# Fitting a minibinder to a peroxiredoxin

The most distinctive residue of this site was a tyrosine, held in a loop between two strands of our target, a thioredoxin-dependent peroxiredoxin. Its partner was a minibinder of 75 residues. Every structure and binding effect we will discuss was inferred by computation, not observed in an experiment.

The target sequence: MATDSNVPEVGKRAPAFTLPAYPEGKIRLSQYKGEKNVLLYFYPKDNTPGCTTESCDFRDRVTTFKKNDTVILGISPDSVASHEKFATKFDLPFILLSDEDHAIAEKYGVWVEKSMYGKKYMGIQRATFLIGKDGKIAASWPKVKVNGHAEEVAQALKDLD

The starting design: QNVNGETGEERRSHRLILDVAYRAVAEGRDLVEAHREGLSDRDVFVEGMDIVFMPSALAILMEAVAEERARRARQ

Backbone model:
């Protein structure tokens, strides 16, 4: 069971993963160590209103992330096939990771219990982690509100050396 | 996160989601399209709609729609 206690702390090593990815292949987080900062953003579901807005907000700022040696990795429980349709529809120019069994969301503490209409279910807590070239969490947003978020992340990135 | 409950904001958002879903089902409309028509851009409502399209959450929503339909039929 994922809890807030599993959320990686700033300054700690980002939990490792290797996941299937759009546009192709598998992405191992450690491949960026020493090369790129990583913006890892967890979202609940492809092709839904909030997730679309968030992804498009990051897309619209991709030049800023590129200028700061930062790759954007989106991650959700959707399949790679779903990611392909989503990215194609909204011209998303970055990698989307498929975490179908939510195992990586659990490692990051963002697979959480929710309540709706008197019923409990497990779901993705929208969250963003900025991972430095050293592989450590440089900044985190463990409970994201979409409006203004991509701009806030871009500013935090510029504040890194 | 509230461990065993919903905040007041969450309850209001969940009621709005139910109302949108109930109407969309009654009209034969796609739930994503109904939401895209701009019923709300508040973060809580937007997050709630995204989560609802996860399979387990969608099942809970559709059960709530059915219960709402039954409740209205008794009035």
């Amino acid at each position: 069971m994922a809890t807030d206690s599993n959320v990686p702390e700033v300054g700690k090593r980002a939990p490792a993963f290797t996941l299937p990815a759009y546009p192709e292949g598998k992405i191992r987080l450690s491949q960026y160590k020493g090369e790129k900062n990583v913006l890892l953003y967890f979202y609940p579901k492809d092709n839904t209103p909030g997730c679309t807005t968030e992804s498009c907000d990051f897309r619209d700022r991709v030049t800023t992330f590129k200028k700061n040696d930062t790759v954007i990795l989106g991650i959700s429980p959707d399949s790679v096939a779903s990611h392909e349709k989503f990215a194609t529809k909204f011209d998303l120019p970055f990698i989307l990771l498929s975490d179908e069994d939510h195992a990586i969301a659990e490692k990051y503490g963002v697979w959480v219990e929710k309540s709706m209409y008197g019923k409990k279910y497990m779901g993705i807590q929208r969250a963003t982690f900025l991972i430095g070239k050293d592989g450590k969490i440089a900044a985190s947003w463990p409970k994201v509100k979409v409006n203004g978020h991509a701009e806030e992340v871009a500013q935090a990135l510029k504040d890194l050396d | 996160q509230n461990v065993n409950g919903e905040t007041g904001e969450e309850r209001r958002s969940h009621r709005l989601i139910l109302d949108v879903a109930y109407r969309a089902v009654a009209e034969g409309r796609d739930l994503v399209e109904a939401h895209r028509e701009g019923l709300s851009d508040r973060d809580v409502f937007v997050e709630g709609m995204d989560i609802v399209f996860m399979p387990s959450a969608l099942a809970i929503l559709m059960e709530a729609v059915a219960e709402e339909r039954a409740r209205r039929a008794r009035q």

That tyrosine was the target's Y117. At the start, binder H14 and L18 met it from helix 1, and L61 and A64 from helix 4, while binder I60 lay among target M116, Y117, K119 and Y121. Helix 3 covered a second patch, where binder D50 sat beside target T48, G50 and C51 and formed a salt bridge with R126.

A script chose the substitutions. Each new design was built from, and compared with, the best so far, which we will call the working design.

## Design 1: Q1R + V46L

We begin with Q1R + V46L, which ranked far worse. Binder Q1, in the opening loop, had no lasting contact, while V46 in helix 3 had rested against target G50. The variant could not be placed reliably on the target. A longer leucine may have crowded that close approach to glycine, but the arginine's part cannot be separated out.

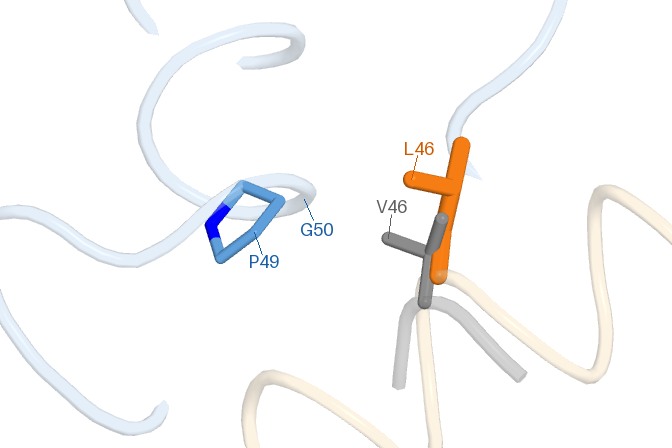
V46L near target P49 and G50, with the old side chain in gray, the new one in orange and the target's residues in blue. In every panel, a dashed line is a polar contact in that particular model; a bond that most other predictions lack is treated as absent in the text.

## Design 2: H14F + H35V + E63Q

With H14F + H35V + E63Q, predicted binding was essentially unchanged, and the starting design stayed. Binder F14 kept histidine's packing against target M116 and Y117 and its backbone hydrogen bond to Y117, suggesting that either ring could serve. Position 35, in helix 2, made no steady contact either way. In helix 4, Q63 gave up the salt bridge to target K119. Elsewhere, binder E6 gained contacts with target M116 and G118, and binder M54 lost its packing against G123, so gains and losses may have cancelled.

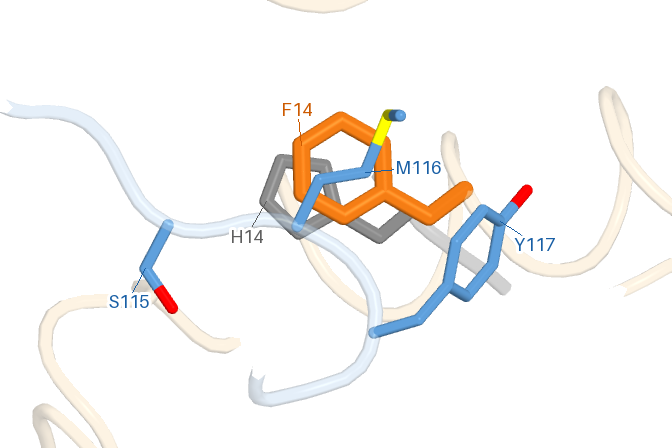
H14F beside target S115, M116 and Y117.

## Design 3: V3N + D50W

The predicted effect of V3N + D50W was strongly negative. Binder V3 was a loop residue with no regular partner. D50, however, had hydrogen-bonded to target T48 and the backbone of G50 and C51 while pairing with R126. No trustworthy complex emerged. Tryptophan is bulky and uncharged, so losing a well-nested carboxylate is the likeliest explanation, although it was not tested alone.

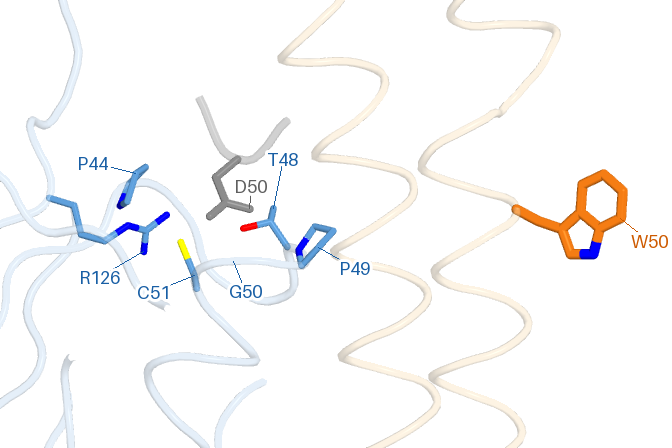
D50W, overlaid on the earlier pose, with target P44, T48, P49, G50, C51 and R126.

## Design 4: F53E + I60Y

Next came F53E + I60Y, and predicted binding was much weaker. Binder F53, in helix 3, had covered target K45 and T48, and I60 had fitted among the residues around target Y117. The new arrangement was uncertain. Glutamate put charge where a ring had packed, and tyrosine needed more room than isoleucine; either could have done the damage.

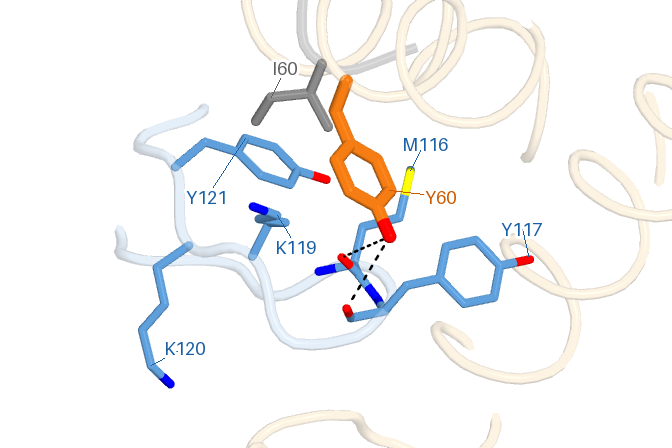
I60Y with target M116, Y117, K119, K120 and Y121.

## Design 5: H14M + L18F + D43W

H14M + L18F + D43W ranked far worse. Binder H14 and L18 had both pressed against target Y117 and hydrogen-bonded to it through their backbones, whereas D43 in helix 3 had no stable contact. Reshaping both side chains may have spoiled the tyrosine's seat, but there was no dependable structure to confirm it.

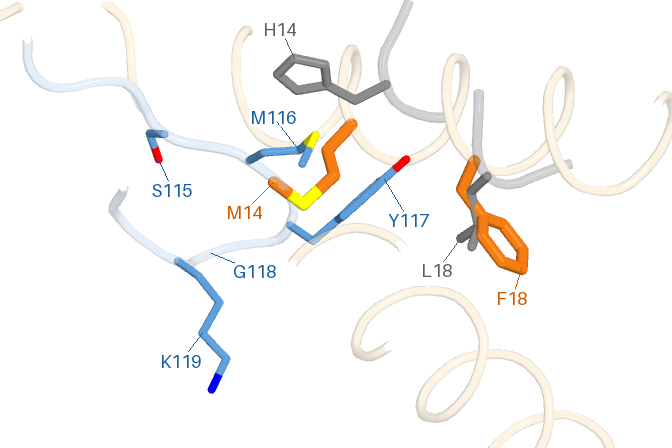
H14M + L18F, overlaid on the earlier pose, beside target S115 through K119.

## Design 6: E47I + L61K

For E47I + L61K, predicted binding was far weaker. Binder E47 in helix 3 had formed a salt bridge with target K114, and L61 had leaned on target Y117. The variant found no convincing placement. One substitution removed a charge pair and the other brought charge into a nonpolar contact, both plausible costs.

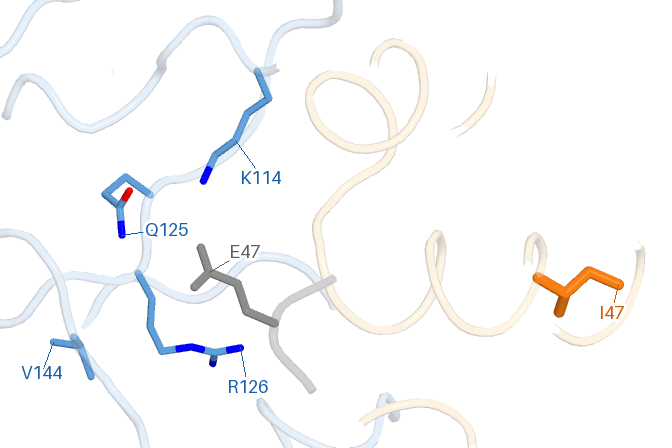
E47I, overlaid on the earlier pose, with target K114, Q125, R126 and V144.

## Design 7: E6D + F53R + A57M

The combination E6D + F53R + A57M ranked worse. From its loop, binder E6 had hydrogen-bonded to the backbone of target M116 and Y117. Binder F53 had met K45 and T48, and A57 in helix 4 had sat against Y121. With the new geometry unresolved, we can only suggest causes: aspartate's shorter reach, arginine's charge near a lysine, or methionine's bulk.

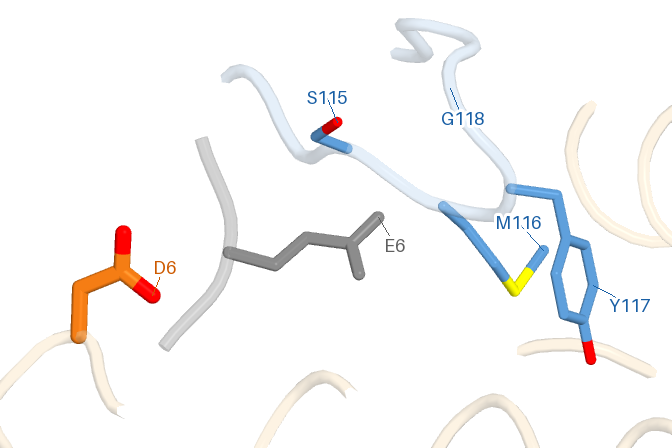
E6D, overlaid on the earlier pose, beside target S115 through G118.

## Design 8: Q1N + F45Y

Q1N + F45Y ranked far better and became the working design. Binder position 1 had no lasting contact before or after. In helix 3, F45 had also lacked one, but Y45 now lay against target P49, while binder F53 lost its contact with K45. Aromatic rings stack well on proline, and tyrosine's electron-rich ring is especially suited to it. That makes Y45 the more plausible contributor, though the two substitutions arrived together.

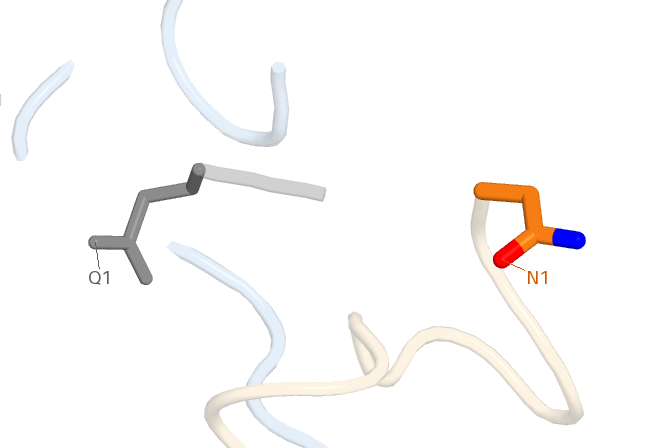
Q1N, with the old binder overlaid on the new pose and no target residue near enough to draw.

## Design 9: N2E + G5E + H14G

N2E + G5E + H14G had a large negative predicted effect. In the binder's opening loop, N2 had only grazed target M1, and G5 had brushed S115. H14 had been more firmly engaged, against target M116 and Y117. The variant's position was unclear. Glycine removes that packing and tends to destabilize helices, though the added charges may also have mattered.

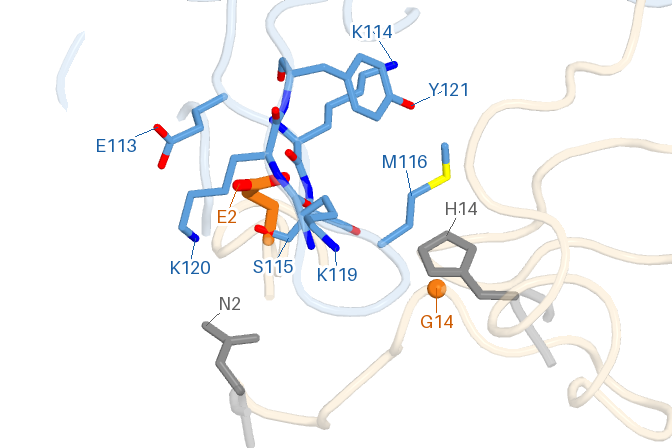
H14G + N2E, overlaid on the earlier pose, near target E113 through M116 and K119 through Y121.

## Design 10: N4D + F53H

After N4D + F53H, predicted binding was much weaker. In the working design, the backbone of binder loop residue N4 hydrogen-bonded to target S115, and F53 lay across target T48 and P49. No reliable complex was obtained. The old contacts do not readily explain so large a loss, since aspartate keeps the backbone and histidine keeps a ring.

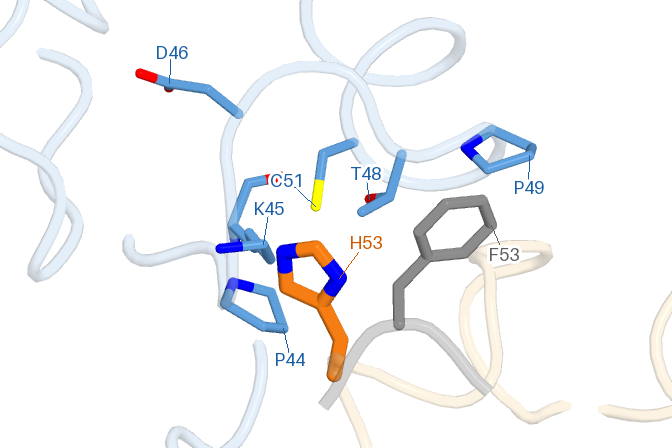
F53H, overlaid on the earlier pose, with target P44, K45, D46, T48, P49 and C51.

## Design 11: E9W + D43E + L61K

Then came E9W + D43E + L61K, which ranked far worse. Binder E9 in helix 1 had formed a salt bridge with target K145, D43 had rested against that same lysine, and L61 against Y117. The new contacts could not be established. Both designs carrying L61K fared badly, consistent with a nonpolar preference there, but each also removed a salt bridge.

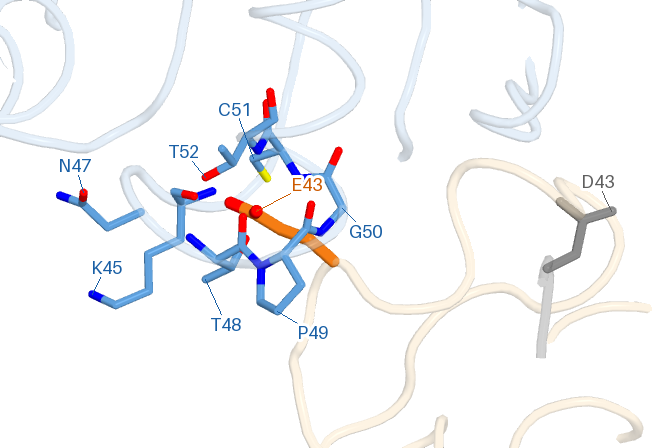
D43E, overlaid on the earlier pose, with target K45 and N47 through T52.

## Design 12: N1Q + V46T + F53H

The predicted effect of N1Q + V46T + F53H was negative. Binder position 1 remained without a steady partner. T46 met target V146 where valine had met G50, H53 kept the ring's contacts with target T48 and P49, and binder M54 gained one with K45. More polar side chains may have packed less favorably, but the contacts single out no cause.

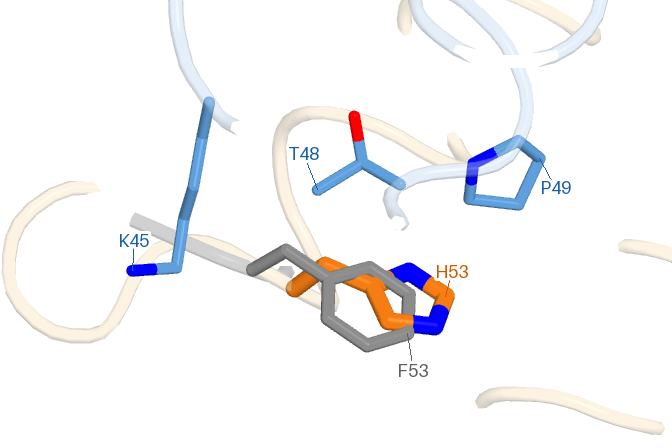
F53H beside target K45, T48 and P49.

## Design 13: N4D + E63A

N4D + E63A made predicted binding far weaker. Binder N4 had made its backbone hydrogen bond to target S115, and E63 its salt bridge to K119. The variant could not be positioned with confidence. Alanine cannot keep that bridge, yet design 2 lost it with no net penalty, so the bridge alone is an incomplete explanation.

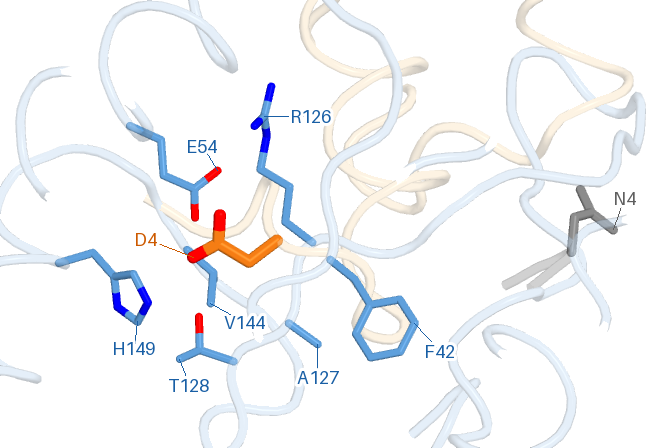
N4D, overlaid on the earlier pose, with target residues including F42, E54, R126 and V144.

## Design 14: I17D + S56M + E63Q

With I17D + S56M + E63Q, the design ranked far worse. Binder I17 in helix 1 had skimmed target Y117, S56 in helix 4 had just reached Y121 and M122, and E63 had paired with K119. No credible arrangement resulted. Because E63Q was tolerated in design 2, suspicion falls more on the charge at 17 or the bulk at 56.

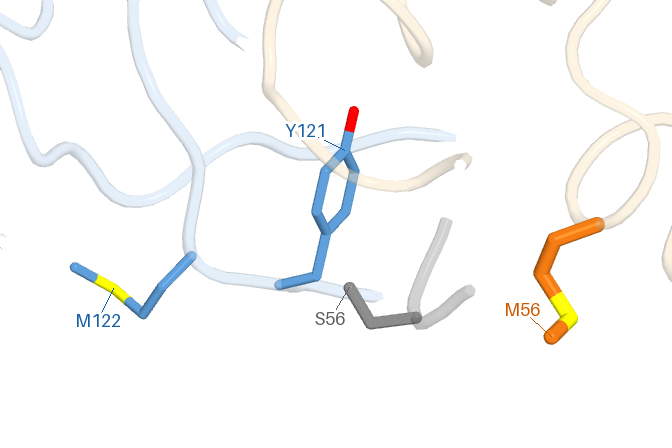
S56M, overlaid on the earlier pose, beside target Y121 and M122.

## Design 15: N4D + F53H + M54N

For N4D + F53H + M54N, predicted binding was stronger, and all three entered the working design. Binder D4 kept the backbone hydrogen bond to target S115, and H53 held T48 but no longer P49. In the loop after helix 3, M54 had only brushed target M122 and G123, whereas N54 settled against Y121. Binder R42 also gained a hydrogen bond to target N147.

Now recall design 10, which differed from this one only in keeping M54. That comparison credits M54N with the turnaround in this background. Perhaps the shorter, polar asparagine suited the loop and let it sit against Y121.

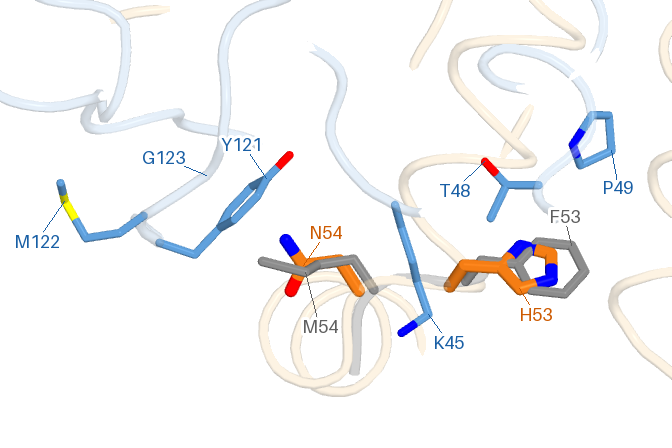
F53H + M54N with target K45, T48, P49, Y121, M122 and G123.

## Design 16: N1Q + V32T + V46T

N1Q + V32T + V46T ranked about level with the working design and was not carried forward. Binder positions 1 and 32, the latter in helix 2, had no steady contacts in either form. T46 only grazed target G50, R126 and V146, where valine had rested on G50, and binder L18 lost its backbone hydrogen bond to Y117. The contacts do not explain why these losses cost so little.

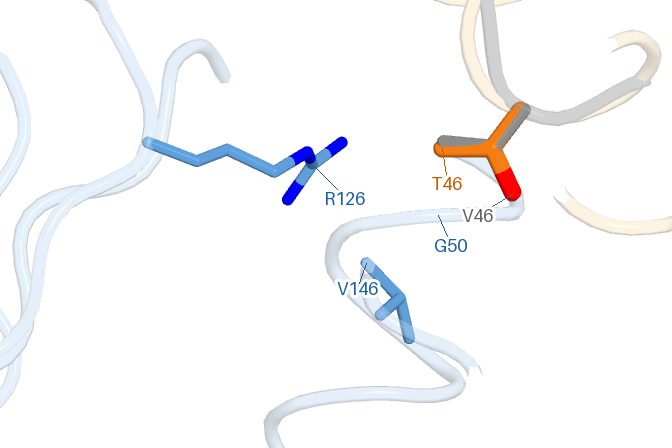
V46T near target G50, R126 and V146.

## What this target wants from a binder

The best overall was design 15, carrying Q1N + N4D + F45Y + F53H + M54N. It ranked far better than the start, and its interface was predicted with confidence.

Its sequence: NNVDGETGEERRSHRLILDVAYRAVAEGRDLVEAHREGLSDRDVYVEGMDIVHNPSALAILMEAVAEERARRARQ

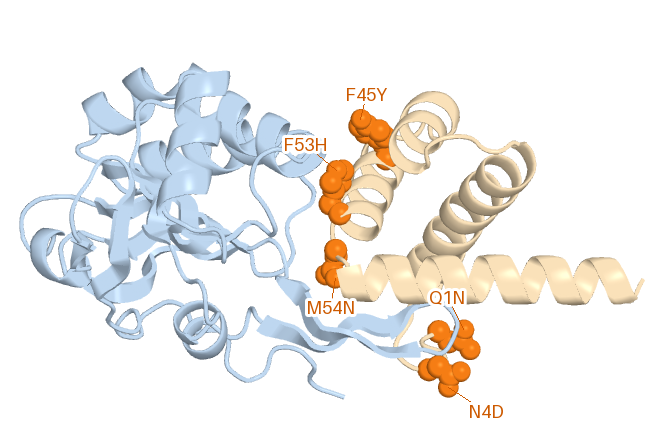
The whole final complex, with the target in pale blue, the binder in pale orange and side chains that differ from the start as orange spheres.

Around target M116, Y117 and Y121, the predictions favored a close, largely nonpolar fit from binder L18, I51, A57, I60, L61 and A64, with a histidine or phenylalanine ring at 14. Asparagine was preferred to methionine at 54, at least alongside D4 and H53.

At the second patch, they favored tyrosine at binder position 45 against target P49, a compact side chain at 46 beside G50, aspartate at 50 facing R126, and a ring at 53 against T48. Polar partners completed the modelled interface: binder E9, E10 and E63 paired with target K145, K143 and K119 respectively, and binder R42 hydrogen-bonded to N147.

The warnings are less certain, because the substitutions came in groups. The predictions disfavored designs with extra bulk at binder positions 18, 46, 50, 57 or 60, glycine at 14, or charge at 17, 53 or 61. They favored keeping the packing surfaces snug and uncharged, and placing acidic side chains where the target offered a lysine or arginine.